User: Which surface of the target does this minibinder cover? The target is a cupin type-2 domain-containing protein from leotiomyceta.

Target: MEIPTDQPTEVVVLPANYTSVNPPESFSDSRRGELTWHTLFSTPSTPTSDMSAGIAVCPPRTGRLHQHRHAQAEIYYILEGRGTVAVNGVEHPVEKGCAMFIPGDADHAVINDSEDELKWLYVFPTGAFTDVHYMFSHEAEKAS

Starting binder: GFDYDALDSPEMQALARALFAAGDEARAEGLSNGERVLRLARVFVEASKGLSAEEQDEVLLRFLDQYSREHEFGPPAEGTLIREIQLLQ

In silico complex, binder last:
């Protein structure tokens, strides 16, 4: 039995092939988008704290993360490909090497109309990705 | 509430009941969404034995459609649950 602590004391290293040998995560509802991701760090799956991170992939031509918001700010770093990230209705072209800071509560969407995968690292300032409450625009309209 | 009679078989209905029961217990215990994911994944794998993949998918998707709306179990938790089920199977 482990006694919970406030902070992990050990480094966590995932293998280089992690995203190729583990199944990705996806949304159950296609109205949220067409993409997959791999959570890299998040409690309770990893013994980490304070931040969570993952790798998202939008497939060529059809890849989308539909407009949504959440309380947490977020960082994107584009690992492969090119596309568009819309934030509060303003489109920002992105490509490999771009970094974005997306403020908390900002509506945002990702669009991949290109011939290649769009792949990015995302980082949240909370240790549990599953505690990030995504509110998709179509769902917020129904809830009002 | 959840329409158990919309599911084609008693086995599918039993799976749905097990999932809602586990989800309600986890909420009453104050578990985080990450902890709920782990609990629900274990329940799903055990209670879904004997069901086809199509039956499993139907029950899971219907459960998520309702549970997420009622319990702040949002899209990240849904996605992680699906993955955890795959890892346990």

Expert: It covers mainly two loop-rich stretches of the target, Pro23 to Arg32 and Phe129 to Phe136, largely using its fourth helix, with help from the second. All structures and outcomes here are computed, and none is measured.

User: What happens with Gly79Ala in the binder's fourth helix?

Expert: Predicted affinity increases. Glycine only grazes the target's Glu25, Ser26 and Trp37, whereas alanine rests against Trp37, probably filling a small gap while steadying the helix. This mutant becomes the working design.

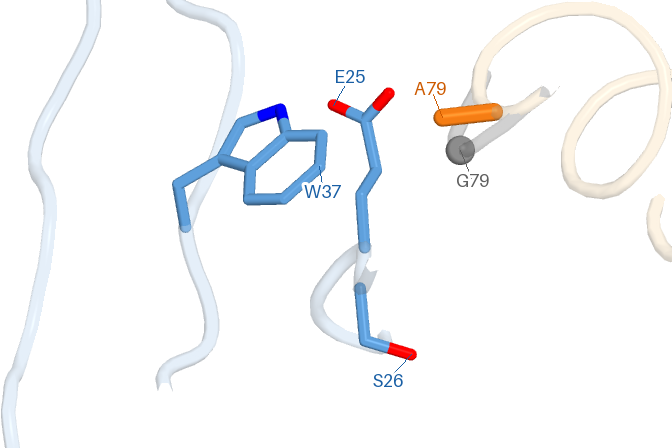
Gly79Ala beside Glu25, Ser26 and Trp37, with the old side chain gray, the new one orange and target residues blue. Here and below, any dashes link polar atoms that lie close in one sampled model; the discussion ignores those that don't recur across predictions.

User: How about Gly74Gln, Pro76Gln and Arg83Ser?

Expert: The calculation strongly disfavors them, so they are dropped. In the working design, Pro76 lies against the target's Phe129 and Tyr134, Arg83 hydrogen-bonds to its Ser45, and loop residue Gly74 brushes its His133. The mutant cannot be placed reliably, leaving the cause unclear.

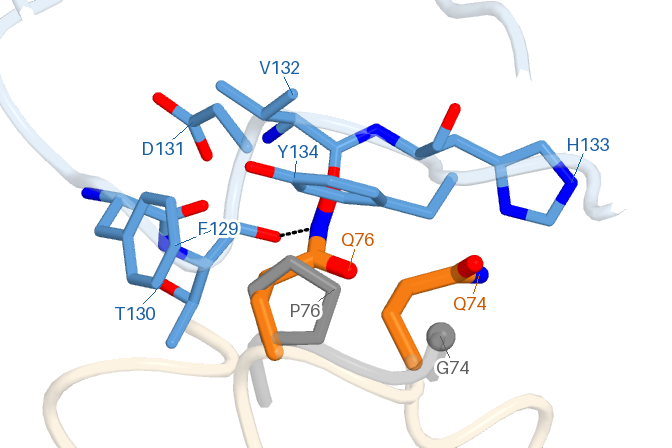
Pro76Gln and Gly74Gln near the target's Phe129 to Tyr134.

User: And Pro76Asn with Thr80Phe?

Expert: This mutant is predicted to bind more tightly, and both changes are kept. Asn76 retains proline's contacts and adds hydrogen bonds to the target backbone at Phe129 and Val132. The larger Phe80 still meets the target's Thr130 and also reaches its Pro44. Either could explain the gain, which comes despite binder Asn33 losing its bond to Thr130.

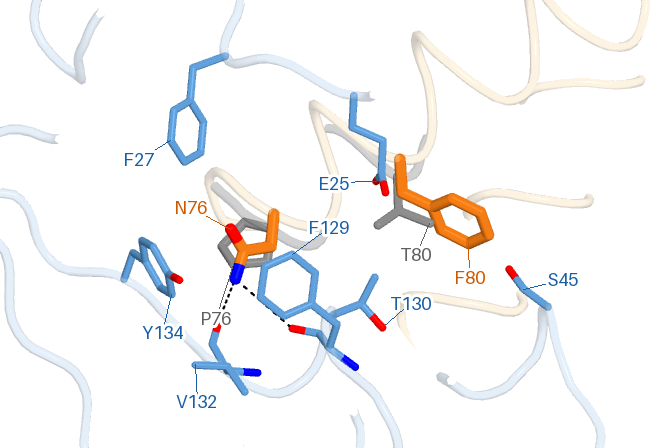
Pro76Asn and Thr80Phe with the target's Phe129, Thr130, Val132 and Tyr134.

User: What do Gly34Ala, Glu78Tyr and Arg83Tyr do?

Expert: Predicted affinity decreases sharply, and the working design stays. No trustworthy complex emerges. Tyrosine cannot replace Glu78's salt bridge to the target's Arg32, and may not reproduce Arg83's bond to its Pro23 backbone. Alanine might also crowd the spot where Gly34's backbone bonds to target Thr130.

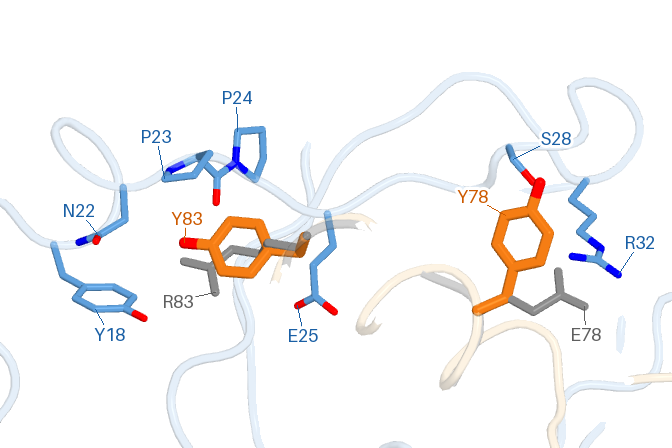
Arg83Tyr and Glu78Tyr, overlaid on the earlier pose, near the target's Pro23, Glu25 and Arg32.

User: What about Glu35Met with Ala79Ile?

Expert: The pair is predicted to be very harmful and is discarded. Binder Glu35 only skims the target's Pro44, while Ala79 sits against its Trp37. Branched isoleucine may be too bulky there, but without a dependable pose that is a guess.

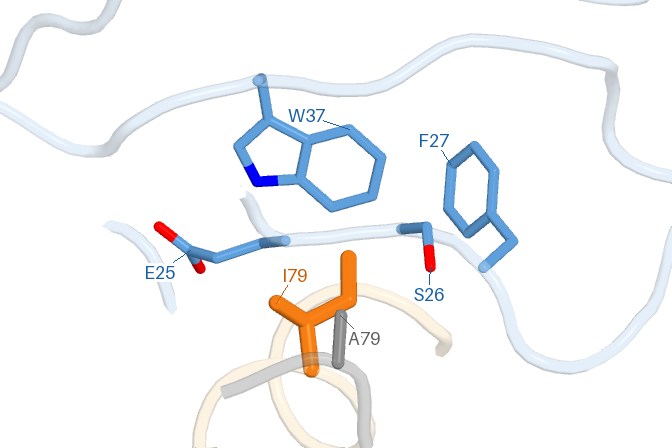
Ala79Ile beside the target's Glu25, Ser26, Phe27 and Trp37.

User: And Ala18Arg with Arg27Lys, in the binder's first helix?

Expert: They are predicted to be harmless, but bring no gain and are not kept. Neither position makes lasting contact with the target, before or after.

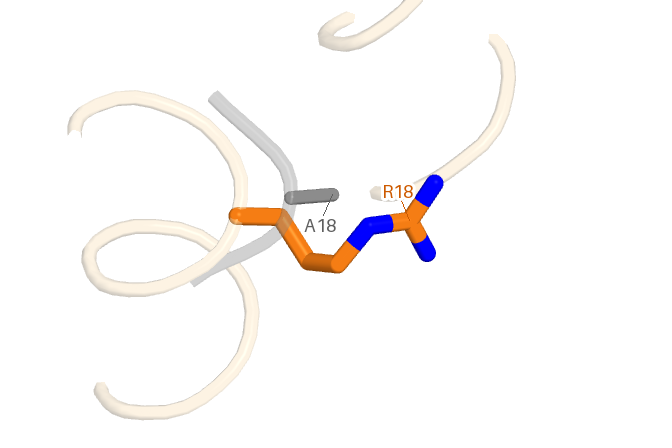
Ala18Arg, with no target residue close enough to draw.

User: How do Pro75Ala, Asn76Pro and Ala79Gly fare?

Expert: This mutant is predicted to bind more weakly and is set aside. Pro75 nestles among the target's Phe27, Arg32, Tyr134 and Phe136, and alanine loses the latter two. Pro76 gives up asparagine's hydrogen bonds, and Gly79 hardly reaches target Trp37. All three losses could contribute.

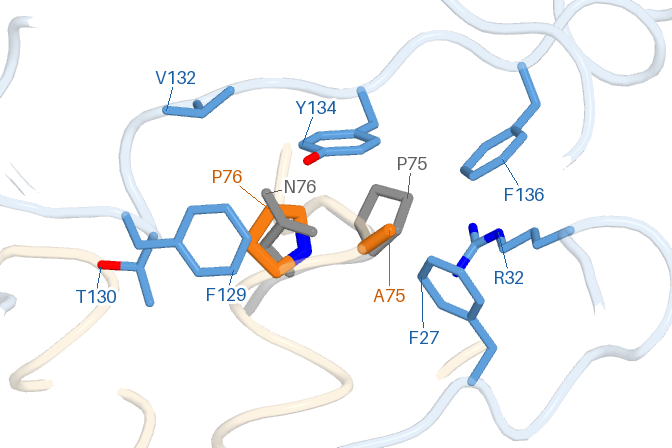
Asn76Pro and Pro75Ala among the target's Phe27, Arg32, Phe129, Tyr134 and Phe136.

User: What about Ala77Ser with Leu87Asn?

Expert: The calculation disfavors them, so neither is adopted. Ser77 loosens alanine's contact with the target's Thr130, and Asn87 loses leucine's contact with its Pro23. Polar groups seem to suit one or both spots less well, despite new contacts elsewhere.

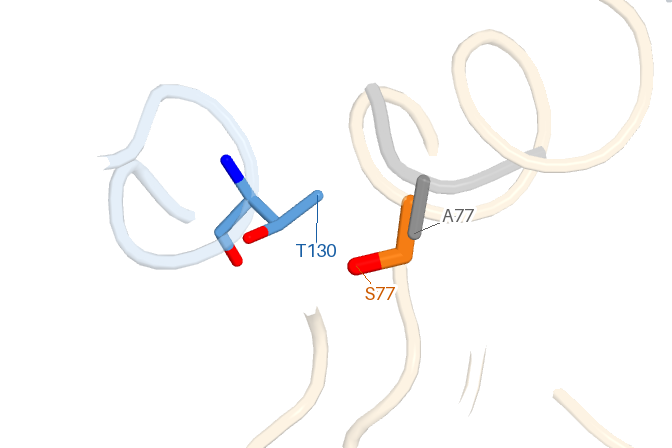
Ala77Ser next to the target's Thr130.

User: And Leu38Glu with Pro75Ala?

Expert: Predicted affinity falls steeply, and both are dropped. Ala75 again loses the target's Tyr134 and Phe136. Glu38, in the second helix, still touches its Pro44, but puts a charge where leucine offered a nonpolar surface, which may add to the cost.

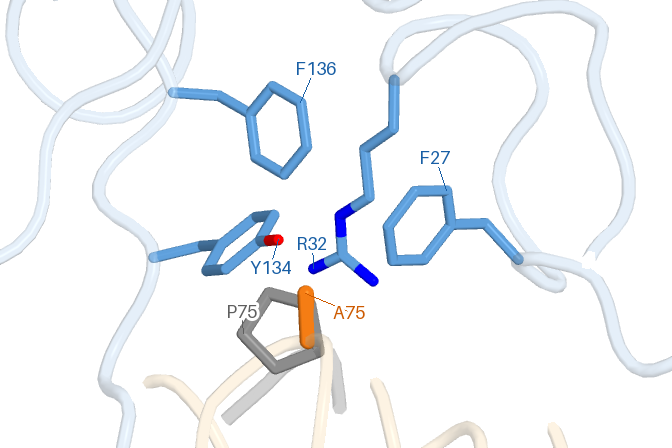
Pro75Ala with the target's Phe27, Arg32, Tyr134 and Phe136.

User: What does Asn33Ile do in the second helix?

Expert: Predicted affinity is essentially unchanged, so the working design stands. Isoleucine leans on the target's Thr130, which asparagine now only brushes, but the closer contact brings no evident benefit.

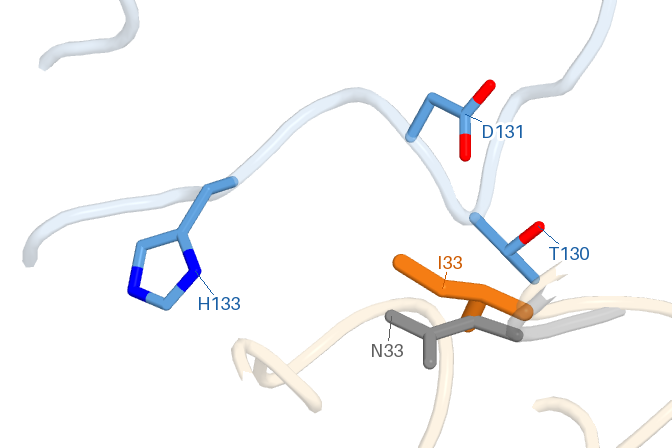
Asn33Ile near the target's Thr130, Asp131 and His133.

User: How about Gly34Lys with Glu35Gln?

Expert: This mutant is predicted to bind far more weakly and is discarded. Lys34 loses glycine's backbone bond to the target's Thr130 and meets its Thr43 and Pro44 instead, while Gln35 drifts off Pro44. The binder shifts, breaking Asn76's bond to target Phe129. Possibly a long side chain at 34 prevents close approach.

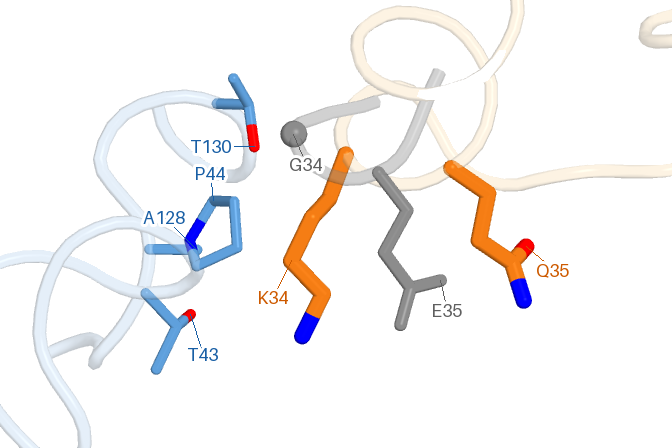
Gly34Lys and Glu35Gln near the target's Thr43, Pro44, Ala128 and Thr130.

User: And Asn33Tyr?

Expert: It is predicted to be neutral and is not kept. The ring lies more fully against the target's Thr130 than asparagine does, yet, as with isoleucine, that makes little difference.

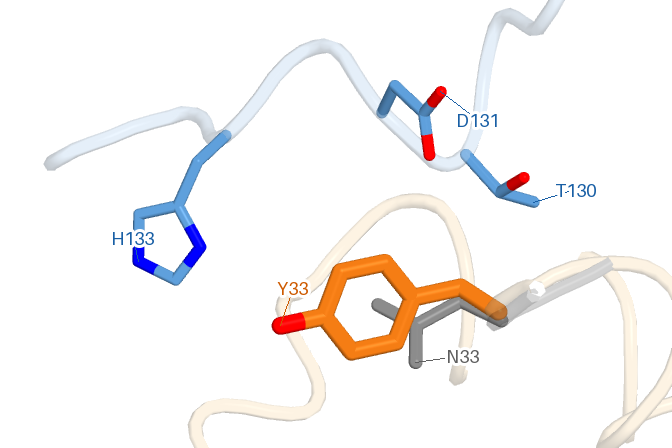
Asn33Tyr near the target's Thr130, Asp131 and His133.

User: What happens with Pro75Arg, Glu78Ile and Ala79Asp?

Expert: They are heavily disfavored by the calculation, and none is retained. The binder's placement becomes uncertain. Plausibly, arginine is repelled by the target's Arg32, isoleucine forfeits the salt bridge to it, and aspartate buries a charge against its Trp37.

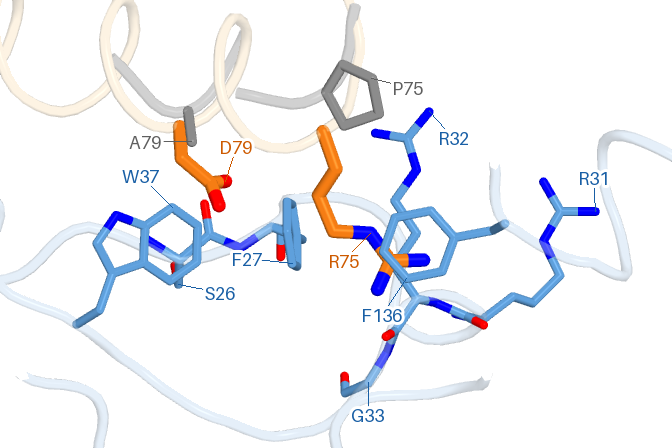
Pro75Arg and Ala79Asp, overlaid on the earlier pose, near the target's Phe27, Arg32, Trp37 and Phe136.

User: What about Ala18Arg, Ile82Tyr and Gln89Arg?

Expert: The set is predicted to be helpful, and all three join the working design. Tyr82, in the fourth helix, settles against the target's Ser28, which isoleucine scarcely reaches. Binder positions 18 and 89 have no stable target contact either way. Tyrosine's longer reach is thus a likely explanation, though no mutant isolates it.

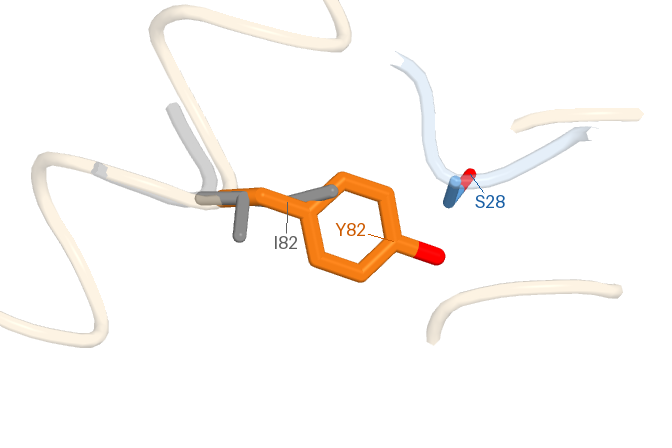
Ile82Tyr beside the target's Ser28.

User: And Glu78Gln with Ala79His?

Expert: Predicted affinity decreases greatly, so both are dropped. The model finds no convincing arrangement. Glutamine lacks the charge that pairs with the target's Arg32, and histidine may not fit beside its Trp37.

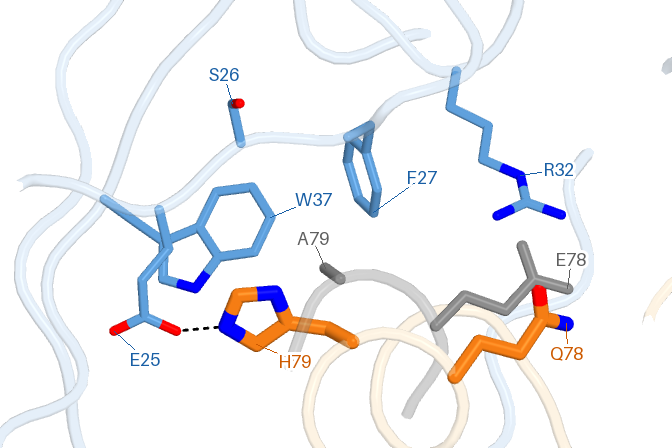
Ala79His and Glu78Gln near the target's Phe27, Arg32 and Trp37.

User: How do Glu35Ile, Glu78Asp and Gln86Glu fare?

Expert: They are predicted to be very harmful and are left out. Ile35 meets the target's Pro44 more firmly, the shorter Asp78 keeps the salt bridge to its Arg32, and Glu86, in the fourth helix, loses only a faint touch on its Pro23. These contacts do not explain so large a drop.

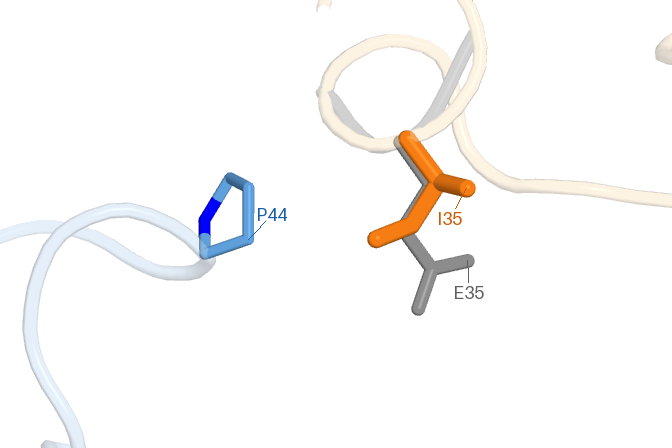
Glu35Ile beside the target's Pro44.

User: What does Ala79Ser do?

Expert: It is predicted to bind much more weakly, so alanine stays. Serine still touches the target's Trp37, while binder Arg83 loses its bond to the target's Pro23 backbone. A hydroxyl may be costly to bury in this apparently snug, nonpolar spot.

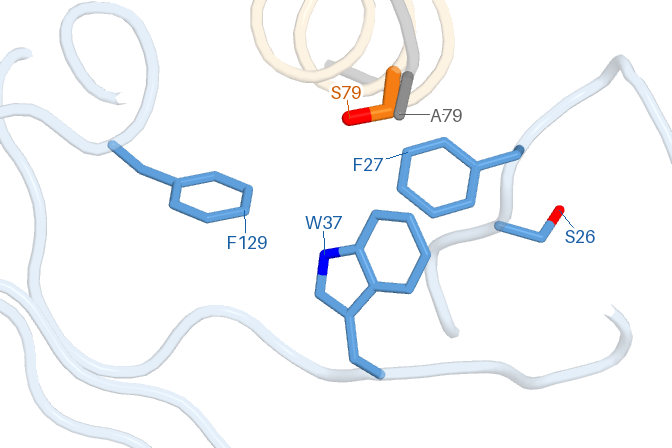
Ala79Ser with the target's Ser26, Phe27, Trp37 and Phe129.

User: Which design is best overall?

Expert: The one carrying Ala18Arg, Pro76Asn, Gly79Ala, Thr80Phe, Ile82Tyr and Gln89Arg. It is predicted to bind far more tightly than the starting binder, with a confidently modelled interface.

Final binder: GFDYDALDSPEMQALARRLFAAGDEARAEGLSNGERVLRLARVFVEASKGLSAEEQDEVLLRFLDQYSREHEFGPNAEAFLYREIQLLR

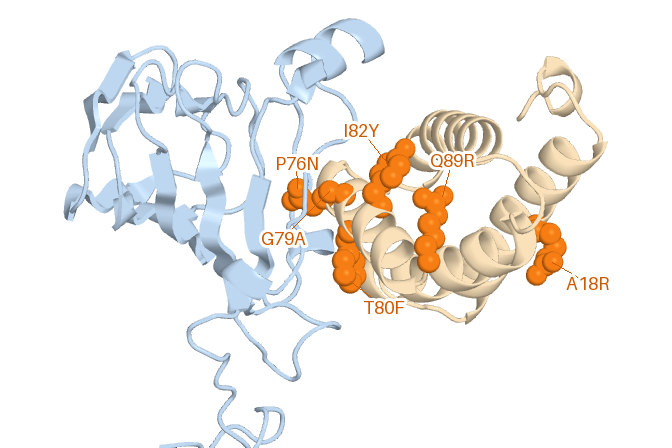
The final complex, with the target pale blue, the binder pale orange and side chains that differ from the start as orange spheres.

User: So what does this target want from a binder?

Expert: The predictions favor an interface carried by binder positions 75 to 83. The clearest preference is alanine at 79, against the target's Trp37: glycine and serine each do worse, as does every mutant with something larger there.

Other preferences rest on combined changes and are less certain. The calculation favors proline at 75 among the target's aromatic rings, asparagine at 76 to bond with its backbone, and glutamate at 78 opposite its Arg32. It also favors aromatics at 80 and 82, against target Pro44 and Ser28, and arginine at 83 near target Pro23. Nonpolar Leu38, Ala77 and Leu87 support these, and Gly34 appears to allow close approach to target Thr130.

Position 33 tolerates larger side chains without predicted gain. The predictions argue against bulk at 34, bulk or polarity at 79, and giving up Pro75 or Glu78.